# Nanobody interface on a DUF3168 domain protein

Three basic residues in a row stand out on this target, a lysine and two arginines, in a loop beside a strand and two helices. They put a dense patch of positive charge at the edge of the site. The target is a DUF3168 domain-containing protein from Hyphomicrobiales.

## The site and the starting binder

Target sequence: MTLVRDIIARLLELQTVFKTVGGAADFSLIEKRRSGTPAAYVMVADEASGENERVTGRILQRLETDIAVVIVTDNLSGARMGQAADDIEGLKAFVRARLIGFEPSDAAEPVSHISGDLIKAHGGAVWFEDRYSVPTYLEEQP

Starting nanobody: EVQLVESGGGVVQPGGSLRLSCVASRIDISLYSIAWYRQTPGNQRDWLATIDVAGDAYYADSVKGRFTVSRDNAKNTVYLQMNSLRPEDTALYYCRDKDNDYWGQGTLVTVSS

Residues are numbered sequentially along each chain. Structures and outcomes alike are computed: the binding labels come from scoring the interfaces of predicted structures, not from measurement. Whether any of these nanobodies really binds is unknown.

The target's basic residues are Lys32, Arg33 and Arg34. Nearby lie Thr20 and Val21 on a strand, and Asp26 on a helix. A second helix carries Arg5, Asp6, Ile8, Ala9 and Leu12.

In the starting model, the binder's CDR1 and CDR3 face the arginine loop, with Tyr32 against Arg33. CDR2 covers Ala25, Leu29 and the Arg5 helix, where the binder's Asp56 forms a salt bridge with Arg5. The framework helps too: Trp47 rests on the target's Ala9, Leu12 and Glu13, and Lys64 pairs with its Asp6. Each mutant below is compared with the incumbent, the best design so far.

## CDR2 and CDR3, from Asp26 to the arginine loop

The first mutant combines D52K and N100L. In the incumbent, Asp52 in CDR2 sits near the target's Asp26, acid facing acid, while Asn100 in CDR3 only grazes Arg34. Here's what the pair does to this binder: it is predicted to lower affinity sharply. The incumbent stays. Neither new side chain is placed reliably, so the contacts don't explain the drop, and the two mutations can't be separated. Swapping an acid for a base beside Asp26 looks sensible on charge alone, yet the pair doesn't deliver it.

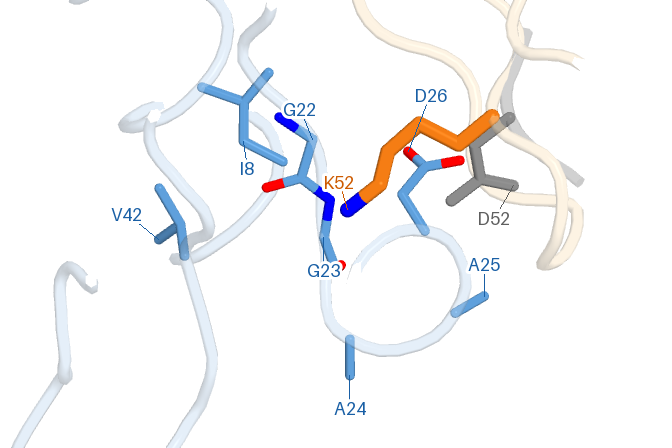
Close-up of D52K laid onto the earlier design's pose, with the old side chain gray, the new one orange and target residues including Ala25 and Asp26 blue. Throughout, dashed lines are the polar contacts of just the one model drawn; the text counts only contacts that most of the models share.

The next mutant carries D52S and D99N. Asp52 is again the residue near Asp26. Asp99, in CDR3, hydrogen-bonds to the target's Thr20, forms a salt bridge with Arg33 and lies against Ser35. Carrying both mutations, the binder is predicted to form a weaker interaction with the target than the incumbent does, so nothing is carried forward. The model gives no trustworthy position for either new residue. One plausible factor is that asparagine has no charge to offer Arg33, but the share of D52S is unknown.

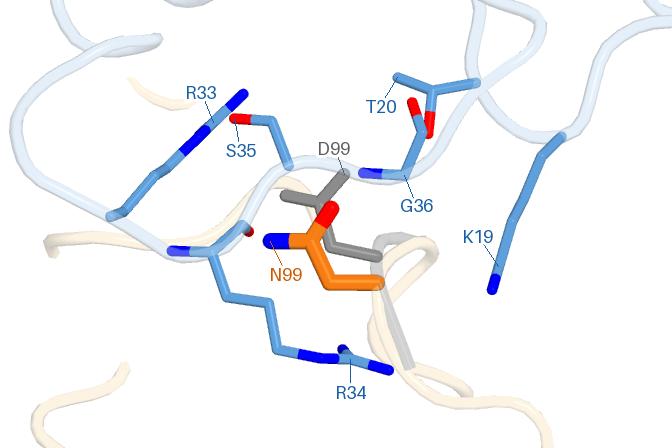
Close-up of D99N laid onto the earlier design's pose, with target residues including Thr20, Arg33 and Ser35.

## The CDR3 tip, at Thr20 and the arginine loop

K98R and D99Q come together. Lys98 lies against the target's Thr20 and hydrogen-bonds to the backbone of Val21; Asp99 keeps the contacts just described. Basically, this pair pushes predicted binding nowhere, and the incumbent stays. Arg98 keeps the bond to Val21's backbone and touches both Thr20 and Val21. Gln99 gives up the salt bridge but rests on Ser35 and hydrogen-bonds to the backbone of Gly36, which may offset the lost charge.

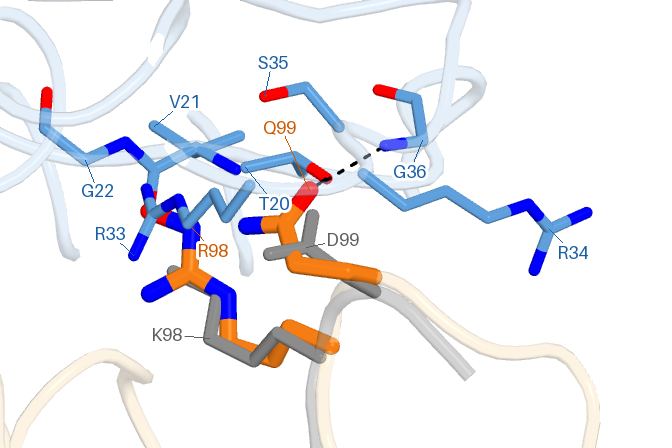
Close-up of D99Q and K98R, with target residues including Thr20, Val21, Arg33 and Gly36.

D99T changes Asp99 alone, so the same bond to Thr20, salt bridge with Arg33 and contact with Ser35 are at stake. Predicted affinity for the target following D99T, with the incumbent as reference, decreases. The mutation is dropped. Thr99 rests on the target's Arg34 and Ser35 but has no charge for Arg33, and unlike Gln99 it shows no hydrogen bond to Gly36. That is a likely reason for the loss.

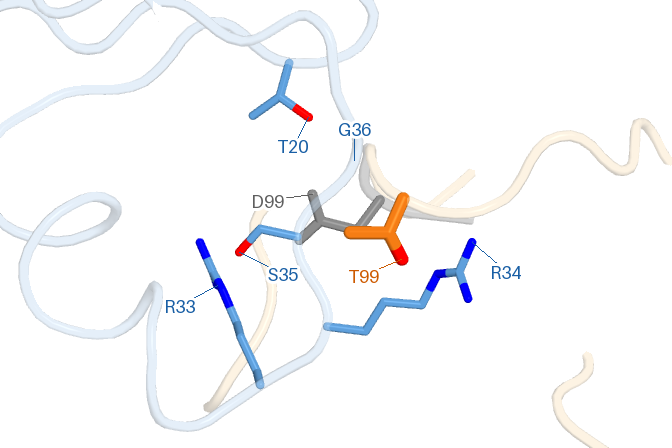
Close-up of D99T, with target residues Thr20, Arg33, Arg34, Ser35 and Gly36.

I34L and K98M are made together. Ile34, in CDR1, has no steady contact with the target; Lys98 has its contact with Thr20 and its bond to Val21's backbone. Together, I34L and K98M strengthen binding to the target, by prediction, and this double mutant becomes the incumbent. Met98 still rests on Thr20 but loses the bond to Val21, and Leu34 stays out of contact. Elsewhere, Tyr32 gains a hydrogen bond to the backbone of Arg34, while Asp99 loses its bond to Thr20. Burying an uncharged chain may cost less than burying a lysine, though the pair leaves the credit undivided.

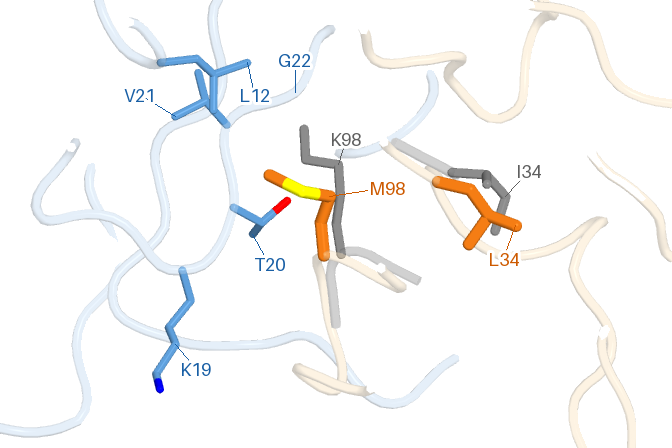
Close-up of K98M and I34L, with target residues Leu12, Lys19, Thr20, Val21 and Gly22.

N100Q lengthens a polar side chain. In the new incumbent, Asn100 both hydrogen-bonds to and lies against the target's Arg34. Here's what N100Q does to this binder: it is predicted to raise affinity, and it is carried forward. Gln100 makes the same two kinds of contact with Arg34. Tyr32 loses its bond to Arg34's backbone and Asp99 its contact with Ser35, so the listed contacts don't account for the gain. Extra reach toward Arg34 is only a possibility.

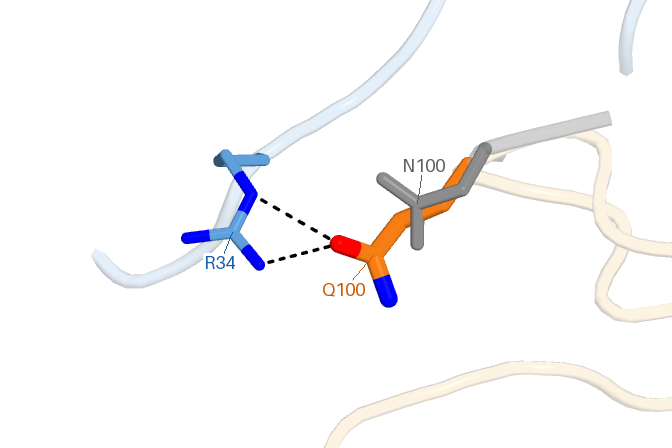
Close-up of N100Q beside the target's Arg34.

L31Q and M98L are tried as a pair. Leu31, in CDR1, hydrogen-bonds to Arg33 through its backbone, and Met98 rests on Thr20. Carrying the pair, the binder is expected to hold the target less tightly than the incumbent does, so the incumbent stays. Gln31 keeps the backbone bond. Leu98 trades its side-chain contact with Thr20 for a backbone hydrogen bond, and Gln100 no longer rests on Arg34. The lost side-chain contacts may matter, but this mutant alone can't say which mutation is responsible.

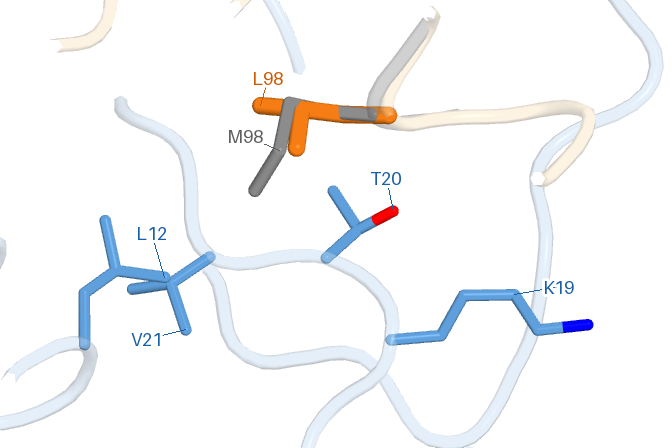
Close-up of M98L, with target residues Leu12, Lys19, Thr20 and Val21.

## CDR2 and CDR1, at Ala25 and Arg33

A54R puts a long, charged side chain in CDR2, where Ala54 only skims the target's Ala25. Basically, A54R pushes predicted binding downward, and the incumbent stays. Arg54 does lie against Ala25, but neighboring Val53 loses its contact with Asp26. A bulky, charged chain probably suits the small, nonpolar Ala25 poorly.

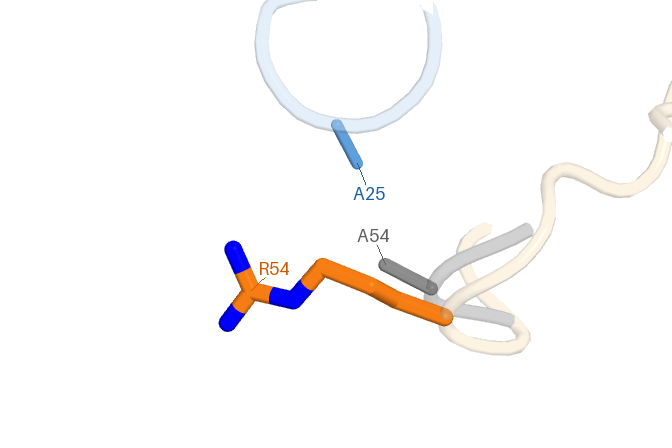
Close-up of A54R beside the target's Ala25.

Y32L removes an aromatic ring from CDR1, where Tyr32 lies against the target's Arg33. Computed affinity following Y32L, with the incumbent as reference, decreases greatly, and the mutation is not kept. Leu32 hardly meets Arg33. Asp99 gains a hydrogen bond to Ser35 and Gln100 gains bonds to the backbones of Arg33 and Arg34, but Ser33 loses its bond to Asp26. An aromatic ring pairs well with a positive charge, and leucine can't replace that, which probably explains much of the fall.

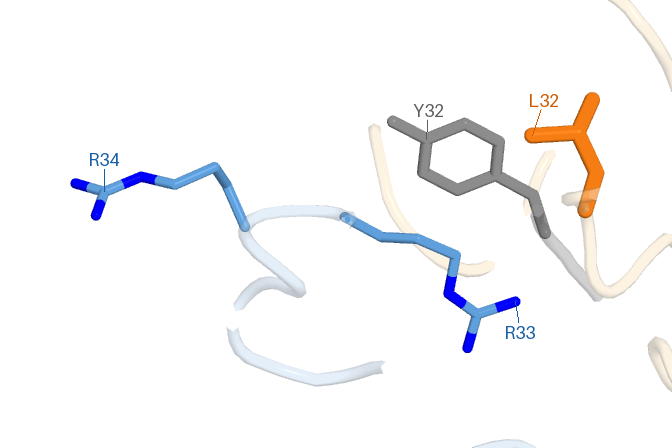
Close-up of Y32L, with target residues Arg33 and Arg34.

## CDR3 again, at Thr20 and Arg33

M98L now stands alone, without L31Q. Met98 is the residue resting on Thr20. M98L weakens binding to the target severely, by prediction, and the incumbent stays. The contacts shift as they do in the pair: a backbone hydrogen bond to Thr20 replaces the side-chain contact, and Gln100 comes away from Arg34. Both residues are nonpolar, so polarity isn't the issue; methionine's longer, unbranched chain may simply fit better. The result also shows that M98L is harmful in the model without L31Q.

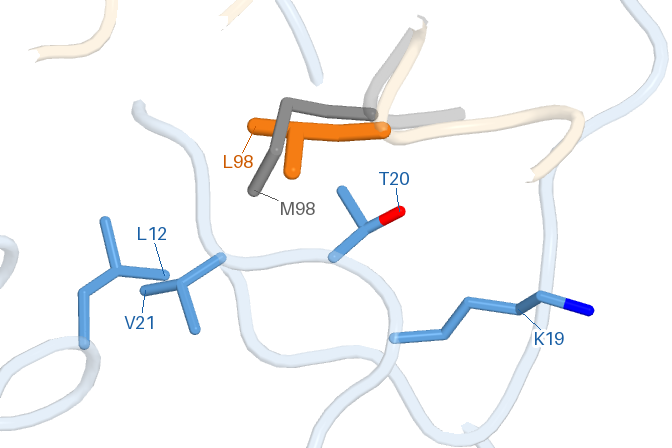
Close-up of M98L as a single mutation, with target residues Leu12, Lys19, Thr20 and Val21.

A57L and D99Y come together. Ala57, in CDR2, scarcely reaches the target's Arg5. Asp99 holds Arg33 by contact and salt bridge, bonds backbone to backbone with Gly36, and sits near the like-charged Asp26. Here's what the pair does to this binder: it is predicted to cut affinity heavily. The incumbent stays. Leu57 still scarcely reaches Arg5. Tyr99 hydrogen-bonds to Asp26 and touches Asp26, Arg33 and Ser35, but the salt bridge and the Gly36 bond are gone. Losing the charge opposite Arg33 is a likely factor, though A57L may contribute.

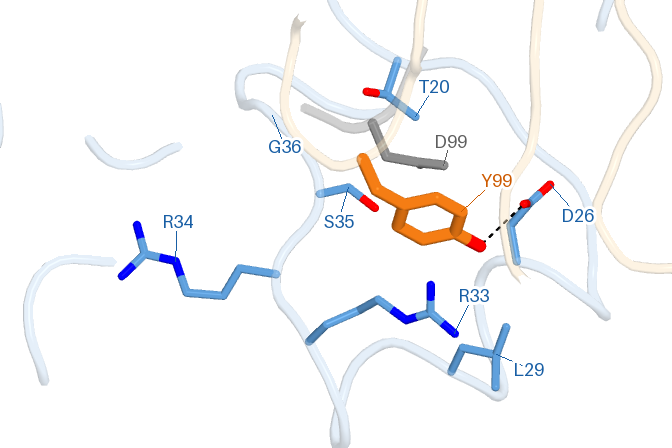
Close-up of D99Y, with target residues including Asp26, Arg33, Ser35 and Gly36.

D99I tests a greasy side chain at the same position, replacing the acid that pairs with Arg33. Carrying D99I, the binder is modelled as forming a weaker interaction with the target than the incumbent's, so it goes no further. Ile99 touches Thr20, Arg33 and Ser35 and keeps the backbone bond to Gly36, while Asp61 in the framework loses its backbone bond to Glu13. More nonpolar contact apparently doesn't repay the missing charge.

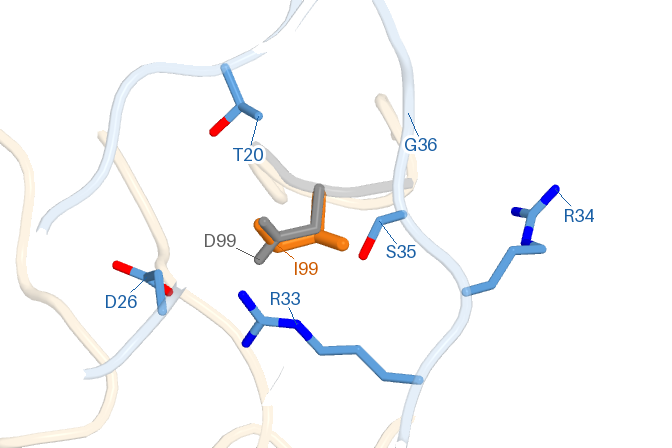
Close-up of D99I, with target residues including Thr20, Arg33, Ser35 and Gly36.

## CDR2, at the Arg5 helix and Asp26

Y58S trims a large aromatic residue in CDR2, where Tyr58 covers the target's Arg5 and Ile8. Basically, Y58S pushes predicted binding far downward, and the incumbent stays. The model doesn't settle where Ser58 goes. Serine is too small to cover what tyrosine covers, so lost contact with Arg5 and Ile8 is the natural suspect.

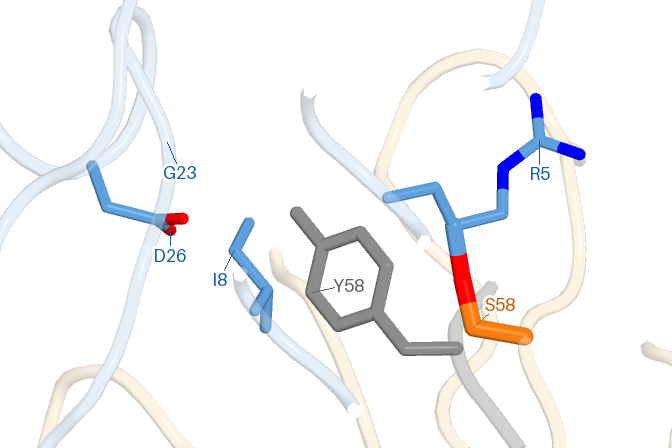
Close-up of Y58S, with target residues Arg5, Ile8, Gly23 and Asp26.

D52K and V53W change neighbors in CDR2. Asp52 sits near the target's Asp26, and Val53 lies against Ala25, Asp26 and Leu29. Predicted affinity following the pair, with the incumbent as reference, decreases steeply, and neither mutation is kept. Both new side chains are placed too uncertainly to read their contacts. Tryptophan may be too bulky where valine fits, but D52K could be equally to blame.

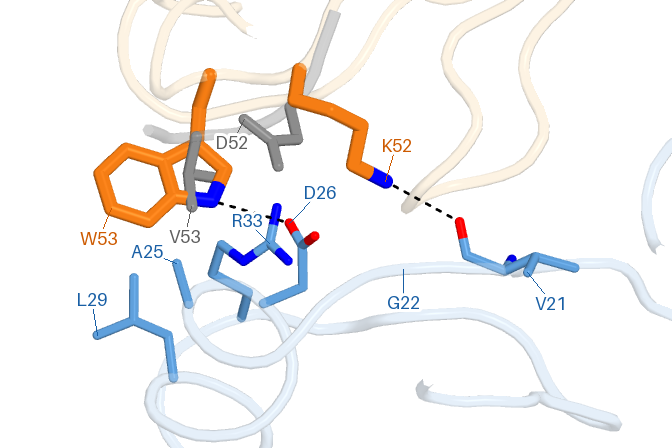
Close-up of V53W and D52K, with target residues including Ala25, Asp26 and Leu29.

## CDR1, at Asp26

S33L swaps a small polar residue for a larger nonpolar one. Ser33 hydrogen-bonds to the target's Asp26. S33L strengthens binding to the target by a wide margin, by prediction, and becomes the incumbent. Leu33 lies against Asp26 instead of bonding to it. Asp52 now touches Asp26 as well, and Val53 adds a backbone hydrogen bond to it. The larger side chain probably buries more surface, which seems to outweigh the lost bond.

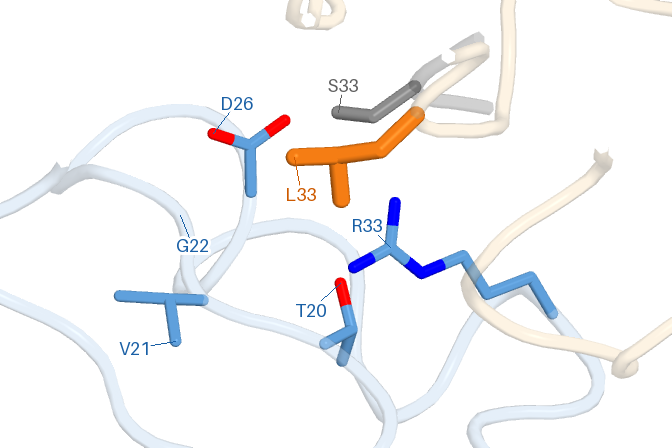
Close-up of S33L, with target residues Thr20, Val21, Gly22, Asp26 and Arg33.

This last incumbent is the overall best, predicted to bind far more strongly than the start. It carries S33L, I34L, K98M and N100Q.

Final nanobody: EVQLVESGGGVVQPGGSLRLSCVASRIDISLYLLAWYRQTPGNQRDWLATIDVAGDAYYADSVKGRFTVSRDNAKNTVYLQMNSLRPEDTALYYCRDMDQDYWGQGTLVTVSS

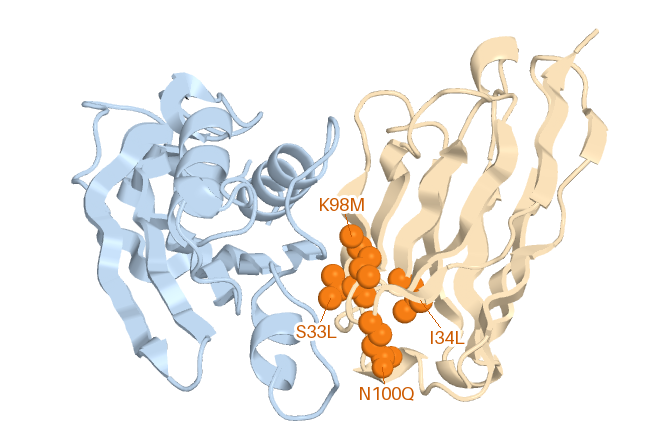
The whole final complex, with the target pale blue, the binder pale orange and the side chains that differ from the start shown as orange spheres.

## What this target wants from a binder

The predictions favor an aromatic residue at binder position 32, against the target's Arg33, and another at 58, over Arg5 and Ile8. Position 99 favors an acid facing Arg33: threonine and isoleucine each fall short alone, and asparagine and tyrosine do so in pairs. Glutamine holds level, but only alongside K98R.

At position 98, a long, unbranched, uncharged chain looks best against Thr20. Leucine is a poor substitute for methionine, while methionine's own gain arrives with I34L. Position 100 favors a polar chain that reaches Arg34, with glutamine ahead of asparagine. Position 33 favors leucine beside Asp26, despite that neighbor's charge.

In CDR2, the predictions advise against arginine at 54. They also give no support for replacing Asp52 to relieve its like charge with Asp26, or for tryptophan at 53, though those changes are only tried in combination.